# Nanobody mutations against an EfeO-type cupredoxin-like domain

The target was an EfeO-type cupredoxin-like domain-containing protein from Alphaproteobacteria.

Target sequence: MLYFMICALAAALPAYAGGFVEVDLIIKDHKFHPETLKLPAGKKIRITVHNQDSTIEEFESIDLKREKIVLGNSKARVILAPLKPGTYKFFGEFHEETAQGKIVVEQETGKDV

Starting nanobody, numbered sequentially along the chain: EVQLVESGGGLVKPGGSLRLSCAASGRTSSDYKMAWFRQAPGKEREFVSAILTEDATRYADSVKGRFTISRDNAKNSLYLQMNSLRAEDTAVYYCAAILRYVPASRPENYAYWGQGTLVTVSS

Computed backbone of the complex, before any changes:
């Protein structure tokens, strides 16, 4: 009886320790796609930013306190700590007039999987 | 606080070169984006070039390939090498600084400005 509980705890620790909500964000034609990302509150987030343009870009946000250069035809990752519900704007420093976006964070109610 | 002092302006013939300098004092420049803006008589102040917090560089289309921005962190200085100068480059050139995470191309976002240095491109 005690032996099975030890095994269950060990199996649970690796599965519990590393959860990121993974999301993709595309740079193409000097714009972000999608322009609005909807993400859950209270979860760690890993954004993979794929730059499909040949020109350099920078994901940047005062609301998130993040900046990350994404070389042309390359990708970069942006890590976010858990966020409270709200709207967090971001932009592309090299093409600010066209590269605009936002993250909308909503509180999850009930967890259906 | 950041204080900015430009130098290196002057009269130059078309096709010539100038190097502008901006001495910064106060807080570390690593926390700031630094940029050059210019203002021709009767025109609004316009973006020329910026060096970002990760040392990436951005240029206005009108100066790409002719101007080069650089920074010397040891001397706390910003430079603008201007080559192949044209009459339309005539302006007062300003060094400016803004905190990270704010768009670098809009003059209204900048909190710190130098007094400017005049560049005249004329025969």
């Amino acid at each position: 009886m005690l032996y099975f509980m030890i095994c269950a705890l060990a199996a649970a620790l690796p599965a519990y320790a590393g959860g990121f909500v993974e999301v993709d964000l595309i740079i193409k034609d000097h714009k972000f796609h999608p322009e609005t990302l909807k993400l859950p509150a209270g979860k760690k987030i890993r954004i993979t930013v794929h730059n499909q343009d040949s020109t350099i870009e920078e994901f940047e946000s005062i609301d998130l306190k993040r900046e990350k250069i994404v070389l042309g035809n390359s990708k970069a990752r942006v890590i976010l700590a858990p966020l409270k519900p709200g709207t967090y704007k971001f932009f592309g420093e090299f093409h600010e007039e066209t590269a605009q976006g936002k993250i909308v964070v909503e509180q999850e109610t009930g967890k259906d999987v | 606080e950041v204080q900015l002092v430009e130098s290196g302006g002057g009269l130059v013939k078309p096709g010539g070169s100038l190097r502008l300098s901006c001495a910064a004092s106060g807080r570390t420049s690593s926390d700031y984006k630094m940029a050059w803006f210019r203002q021709a008589p009767g025109k609004e102040r316009e973006f020329v070039s910026a060096i970002l917090t990760e040392d990436a560089t951005r240029y206005a289309d009108s100066v790409k390939g002719r101007f080069t921005i650089s920074r010397d962190n040891a001397k706390n200085s910003l430079y603008l090498q201007m080559n192949s100068l044209r009459a339309e480059d005539t302006a007062v050139y300003y060094c400016a600084a803004i905190l990270r995470y704010v768009p670098a191309s809009r003059p209204e976002n900048y909190a710190y400005w130098g007094q400017g240095t005049l560049v005249t491109v004329s025969s």

All structures and outcomes below were predicted computationally, and none was checked by experiment.

## Design 1: p.Thr57Leu

Logged p.Thr57Leu in CDR2. Predicted affinity for the target: maintained. Threonine only grazed target Phe94, and leucine did the same, so the larger hydrophobic side chain apparently found little to bury itself against. The starting nanobody remained the best design so far.

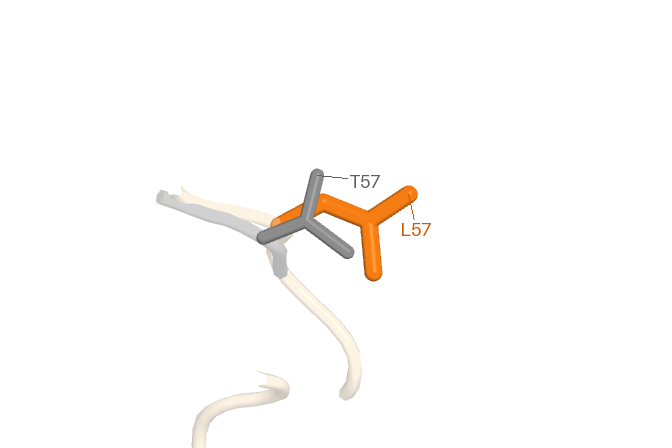
Close-up of p.Thr57Leu, with the old side chain gray and the new one orange; target residues, blue in close-ups, are too distant to appear here. Throughout, dashed lines are the polar contacts of just the one model drawn; the text goes by what most predictions agree on, which may be fewer bonds.

## Design 2: p.Tyr101Ser

The CDR3 mutation p.Tyr101Ser was worth a look, because it was predicted to impair binding severely. Tyrosine had rested against target Ser61, Ile62, Lys65, Arg66 and Glu67. It had also hydrogen-bonded to the backbone of target Lys65 and, through its own backbone, to target Glu60. The variant could not be placed reliably on the target, but serine was probably too small to cover that surface. Tyr101 stayed.

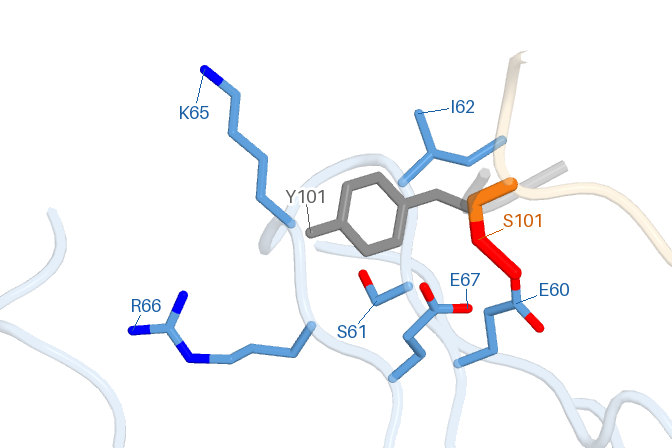
The p.Tyr101Ser site with target Glu60, Ser61, Ile62, Lys65, Arg66 and Glu67.

## Design 3: p.Arg58His and p.Arg100Ile

Taken together, p.Arg58His in CDR2 and p.Arg100Ile in CDR3 gave a variant expected to bind less tightly than the best design so far. Binder Arg58 had formed a salt bridge with target Glu93, hydrogen-bonded to its backbone and leaned on target Phe94. Binder Arg100 had paired with target Glu67. No dependable binding geometry emerged. Losing two positive charges against an acidic surface was a plausible cause, and both mutations were dropped.

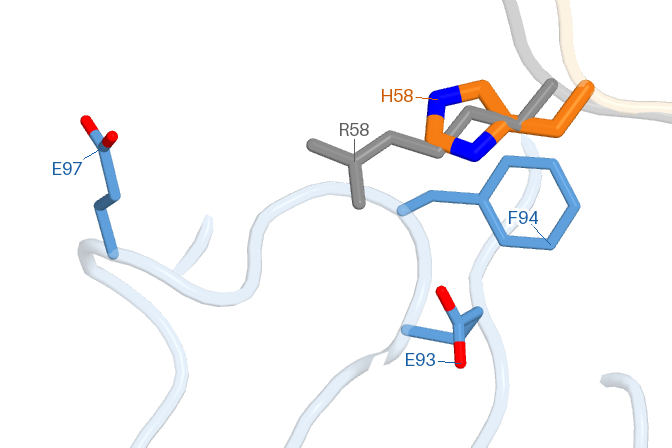
The p.Arg58His site with target Glu93, Phe94 and Glu97.

## Design 4: p.Lys33Arg and p.Tyr101Ala

With p.Lys33Arg in CDR1 and p.Tyr101Ala in CDR3, affinity was estimated to be far lower than that of the best design so far. Binder Lys33 had bridged target Glu60 and Glu93; the new complex was too uncertain for contacts to be read. Arginine preserved the charge, while alanine removed the ring just as serine had. That loss might have been enough, although a cost from arginine could not be excluded. Neither was kept.

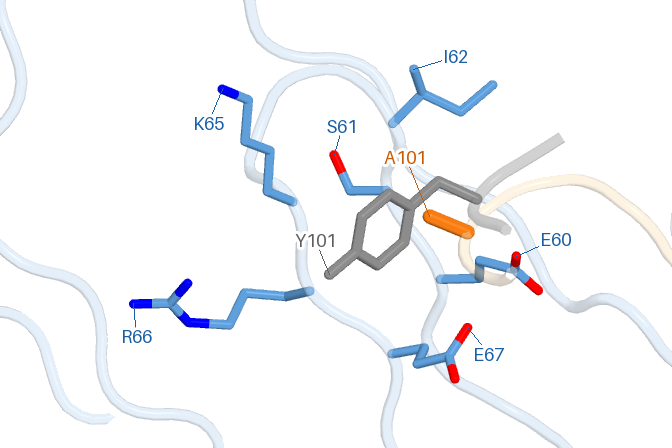
The p.Tyr101Ala site with target Glu60 to Ile62 and Lys65 to Glu67.

## Design 5: p.Thr53Ala and p.Leu99Lys

After p.Thr53Ala in CDR2 and p.Leu99Lys in CDR3, modelled binding improved. Binder position 53 traded a hydrogen bond to target Glu67 for simple packing against it, while position 99 made no persistent target contact before or after. These contacts did not explain the gain. Lysine might have added long-range attraction to the acidic site, but neither mutation was tried alone. Both were carried forward in the new best design so far.

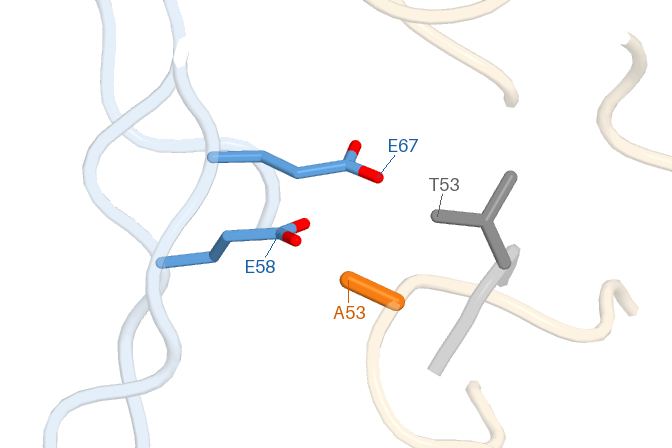
The p.Thr53Ala site with target Glu58 and Glu67.

## Design 6: p.Ser105Lys

Logged p.Ser105Lys in CDR3. Computed affinity: about unchanged. Serine had hydrogen-bonded to target Glu96, whereas lysine merely brushed target Glu93 and Glu96 and formed no salt bridge. Either the hydrogen bond mattered little or the added charge offset its loss. Ser105 was retained.

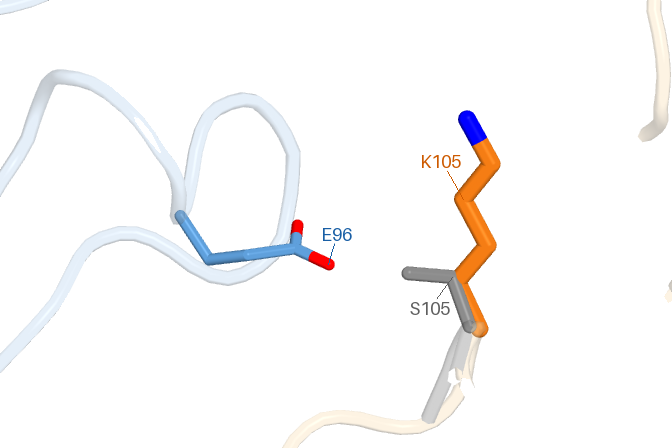
The p.Ser105Lys site with target Glu96.

## Design 7: p.Leu52Val and p.Pro103Tyr

The pairing of p.Leu52Val in CDR2 with p.Pro103Tyr in CDR3 merited a look, because it weakened predicted binding. Valine still lay against target Glu93 and Phe94, and tyrosine kept proline's contacts with target Phe91 and Glu96 while adding Glu93. With no partner lost, the cause was unclear. The shorter valine might have packed less snugly, or tyrosine might have crowded the loop. Both were set aside.

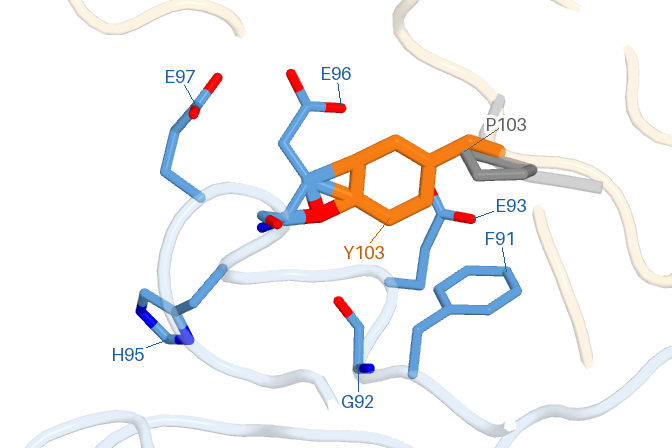
The p.Pro103Tyr site with nearby target residues, including Phe91, Glu93 and Glu96.

## Design 8: p.Tyr101Pro

Taken alone, p.Tyr101Pro was expected to loosen binding relative to the best design so far. Proline touched target Glu60, Ser61, Ile62 and Glu67 but no longer reached Lys65 or Arg66. Both hydrogen bonds at this position disappeared, although binder Val102 took over the backbone bond to target Glu60. Proline's small ring and lack of a backbone NH probably accounted for the losses. It was not adopted.

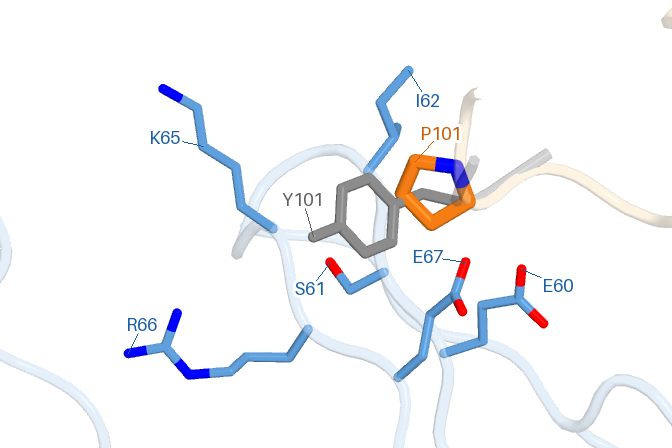
The p.Tyr101Pro site with target Glu60 to Ile62 and Lys65 to Glu67.

## Design 9: p.Arg58Lys

The p.Arg58Lys variant's affinity was estimated to be higher than that of the best design so far. Lysine reproduced arginine's salt bridge to target Glu93, its hydrogen bond to that residue's backbone and its packing against target Phe94. The contacts therefore left the gain unexplained, though a more compact charged group might have fitted more easily. Lys58 joined Ala53 and Lys99 in the best design so far.

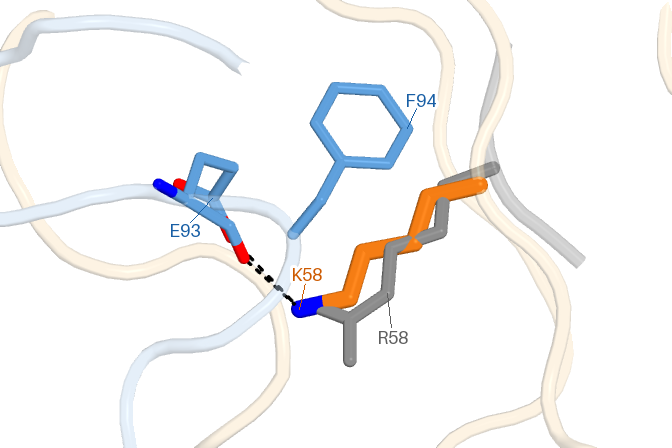
The p.Arg58Lys site with target Glu93 and Phe94.

## Design 10: p.Glu54Leu and p.Arg100Glu

After p.Glu54Leu in CDR2 and p.Arg100Glu in CDR3, predicted binding deteriorated sharply. Binder Glu54 had by now formed a hydrogen bond to the backbone of target Ile69; leucine kept only the packing there. Reversing the charge at binder position 100 removed the salt bridge to target Glu67 and probably introduced repulsion.

Binder Ala53, Ala56 and Tyr101 also lost contacts with target Glu67, Ile69 and Glu60, respectively, although binder Ser105 gained a hydrogen bond to target Glu96. The pair was discarded without its effects being separated.

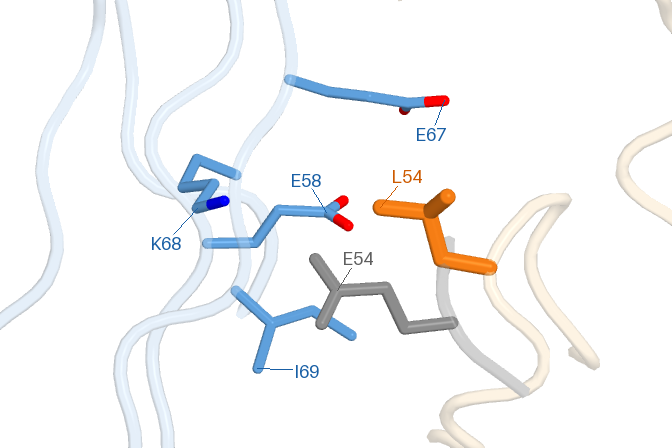
The p.Glu54Leu site with target Glu58, Glu67, Lys68 and Ile69.

## Design 11: p.Tyr101Asn and p.Arg106His

Logged p.Tyr101Asn and p.Arg106His, both in CDR3. Predicted affinity: worsened. Asparagine's backbone bonded to target Glu60 and Ile62, but packing against target Arg66 and Glu67 and the hydrogen bond to Lys65 were gone. Histidine replaced a salt bridge to target Glu96 with a hydrogen bond and packing. Gains elsewhere, including a salt bridge from binder Lys58 to target Glu96, apparently did not compensate. Neither mutation was kept.

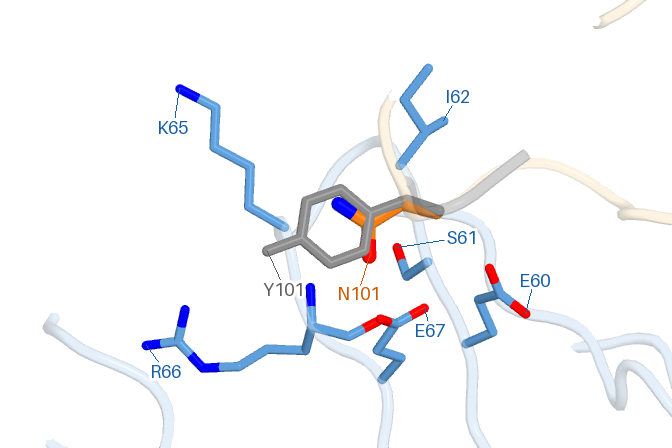
The p.Tyr101Asn site with target Glu60 to Ile62 and Lys65 to Glu67.

## Design 12: p.Glu54Met and p.Pro103Ile

The combination of p.Glu54Met and p.Pro103Ile deserved a look, because it greatly impaired modelled binding. Methionine lost glutamate's hold on target Ile69, while isoleucine, like proline, sat against target Phe91 and Glu96. The salt bridge to target Glu96 passed from binder Arg106 to Lys58. This design alone could not show which mutation was responsible, and both were dropped.

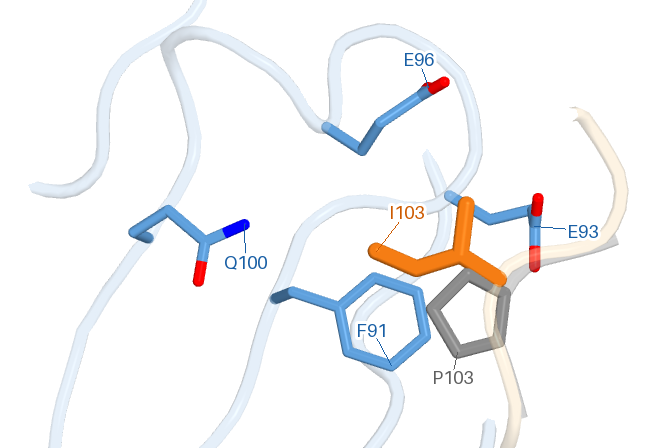
The p.Pro103Ile site with target Phe91, Glu93, Glu96 and Gln100.

## Design 13: p.Pro103Ile

Taken alone, p.Pro103Ile gave a variant expected to bind far less tightly than the best design so far, so it could have accounted for the previous result. Packing against target Phe91 and Glu96 persisted, and binder Lys58 again replaced Arg106 in the salt bridge. Binder Ser105 gained a hydrogen bond to target Glu96, and binder Arg100 gained packing against target Glu67. These contacts did not explain so large a drop; a bulky, branched side chain might have strained CDR3. Pro103 stayed.

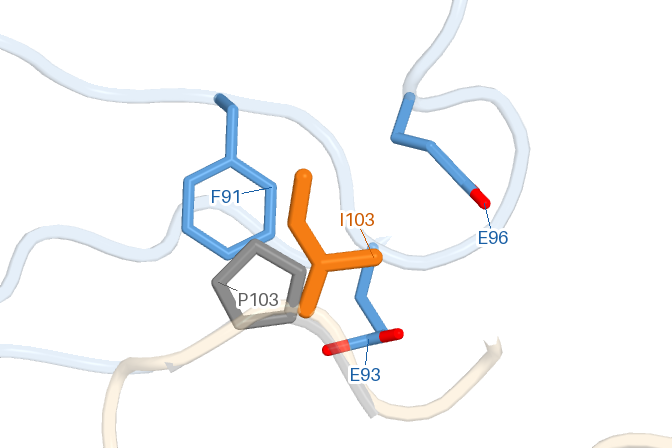
The p.Pro103Ile site with target Phe91, Glu93 and Glu96.

## Design 14: p.Lys58Arg and p.Tyr101Phe

With p.Lys58Arg and p.Tyr101Phe, estimated affinity was lower than that of the best design so far. Arginine matched lysine's contacts. Phenylalanine preserved tyrosine's packing but, lacking the hydroxyl, lost the hydrogen bond to the backbone of target Lys65. Binder Glu54 also lost its bond to target Ile69. Because arginine undid an earlier gain, the decline could not be pinned on the hydroxyl. Neither mutation was retained.

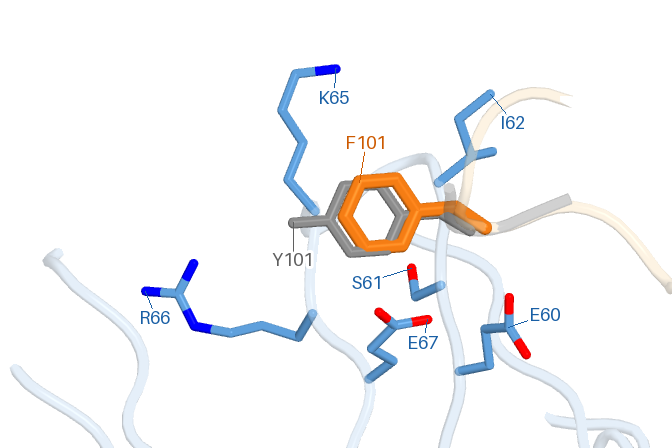
The p.Tyr101Phe site with target Glu60 to Ile62 and Lys65 to Glu67.

## Design 15: p.Glu54Trp and p.Arg106Tyr

After p.Glu54Trp and p.Arg106Tyr, computed binding deteriorated. Tryptophan made no lasting target contact, and binder Ala56 also came away from target Ile69. Tyrosine lay against target Glu96 without arginine's salt bridge, although binder Lys58 and the Ala104 backbone picked up bonds to that glutamate. Aromatic bulk seemed a poor substitute for polar contacts at one or both positions, and the pair was rejected.

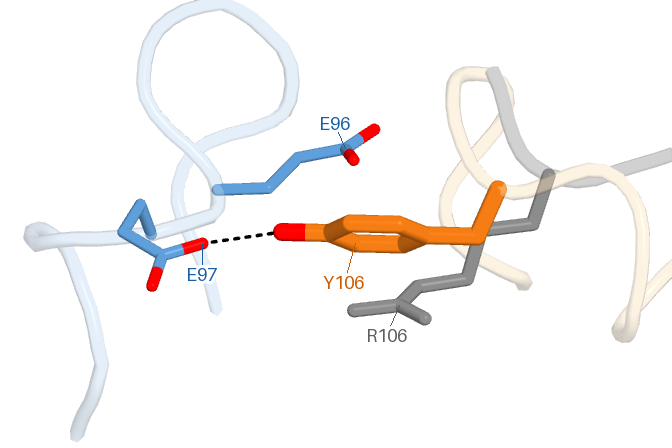
The p.Arg106Tyr site with target Glu96 and Glu97.

## Design 16: p.Val102Ala and p.Ser105Arg

Logged p.Val102Ala and p.Ser105Arg in CDR3. Modelled affinity: worsened. Alanine, like valine, only skimmed target Glu60, Ile62, Phe91 and Glu93. Arginine exchanged serine's by then faint contacts with target Glu93 and Glu96 for a salt bridge to target Glu97. The contacts offered no clear cause, though valine might have helped shape the loop. Both mutations were dropped.

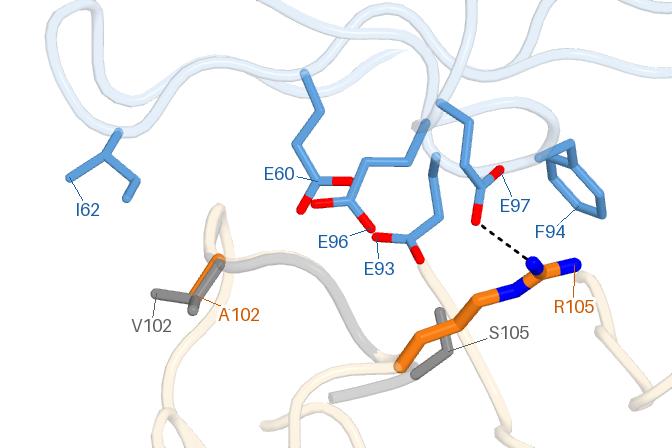
The p.Val102Ala and p.Ser105Arg sites with target Glu60, Ile62, Glu93, Phe94, Glu96 and Glu97.

## Design 17: p.Tyr101Phe and p.Val102Gly

The pair p.Tyr101Phe and p.Val102Gly was worth noting, because it reduced predicted binding. Phenylalanine lost the hydrogen bonds to target Glu60 and Lys65 and the packing against Ser61, while glycine's backbone picked up target Glu60. Binder Glu54 again lost its bond to target Ile69. The missing hydroxyl, a more flexible loop or both could have been responsible. Neither mutation was kept.

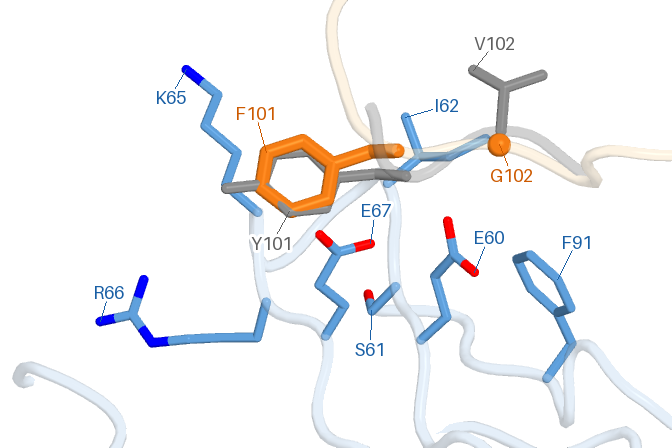
The p.Tyr101Phe and p.Val102Gly sites with target Glu60 to Ile62, Lys65 to Glu67 and Phe91.

## Design 18: p.Ile98Ala and p.Pro103Ser

Taken together, p.Ile98Ala and p.Pro103Ser in CDR3 gave a variant expected to bind more tightly than the best design so far. Serine stayed against target Phe91 and hydrogen-bonded to target Glu96, where proline had only packed. Target Glu96 also gained a salt bridge from binder Lys58 and a hydrogen bond from binder Ser105. A small polar residue plausibly suited this spot, but binder position 98, despite having no stable target contact in either form, might have contributed through loop shape. Both mutations were kept.

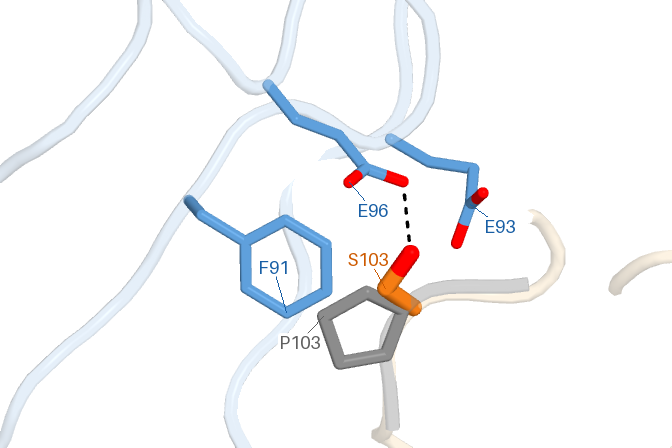
The p.Pro103Ser site with target Phe91, Glu93 and Glu96.

## The resulting nanobody

Design 18 was the best overall, carrying p.Thr53Ala, p.Arg58Lys, p.Ile98Ala, p.Leu99Lys and p.Pro103Ser. Its interface was modelled with confidence, and its predicted binding was far better than that of the starting nanobody.

Final sequence: EVQLVESGGGLVKPGGSLRLSCAASGRTSSDYKMAWFRQAPGKEREFVSAILAEDATKYADSVKGRFTISRDNAKNSLYLQMNSLRAEDTAVYYCAAAKRYVSASRPENYAYWGQGTLVTVSS

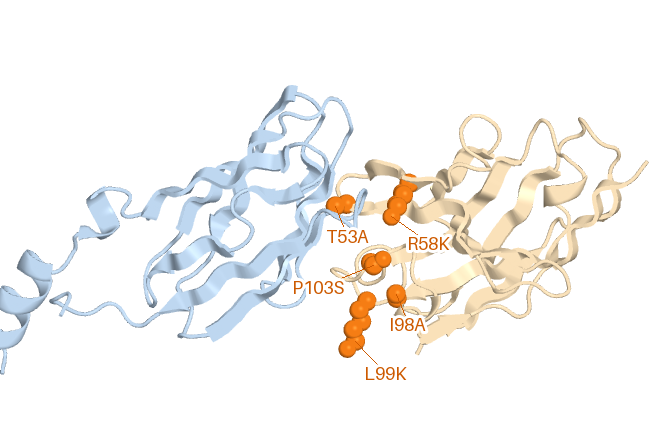
The whole final complex, with the target pale blue, the binder pale orange and side chains that differ from the start as orange spheres.

## What this target wants from a binder

The predictions favored positive side chains positioned to meet the target's glutamates: binder Lys33 at Glu60 and Glu93, Lys58 at Glu93 and Glu96, Arg100 at Glu67, and Arg106 at Glu96. Lysine outperformed arginine at position 58. Every design that removed one of these charges fared worse, although each carried two mutations. Extra positive charge at binder position 105 brought no evident benefit.

At binder position 101, the predictions favored tyrosine, which combined broad packing with a hydrogen bond to the backbone of target Lys65. Position 103 appeared to need a compact residue, with serine alongside Ala98 doing best. In CDR2, the favored design placed hydrophobic Leu52 against target Glu93 and Phe94, and small Ala53 and Ala56 against target Glu67 and Ile69. Its Glu54 paired with target Lys68 and bonded to the Ile69 backbone. In CDR3, the backbones of Val102 and Ala104 bonded to target Glu60 and Glu93.

The predictions argued most clearly against shrinking binder Tyr101 or placing isoleucine at position 103. On the weaker evidence of paired mutations, they also discouraged negative charge at binder position 100, hydrophobic replacements for Glu54, tyrosine at 103 and trimming Val102.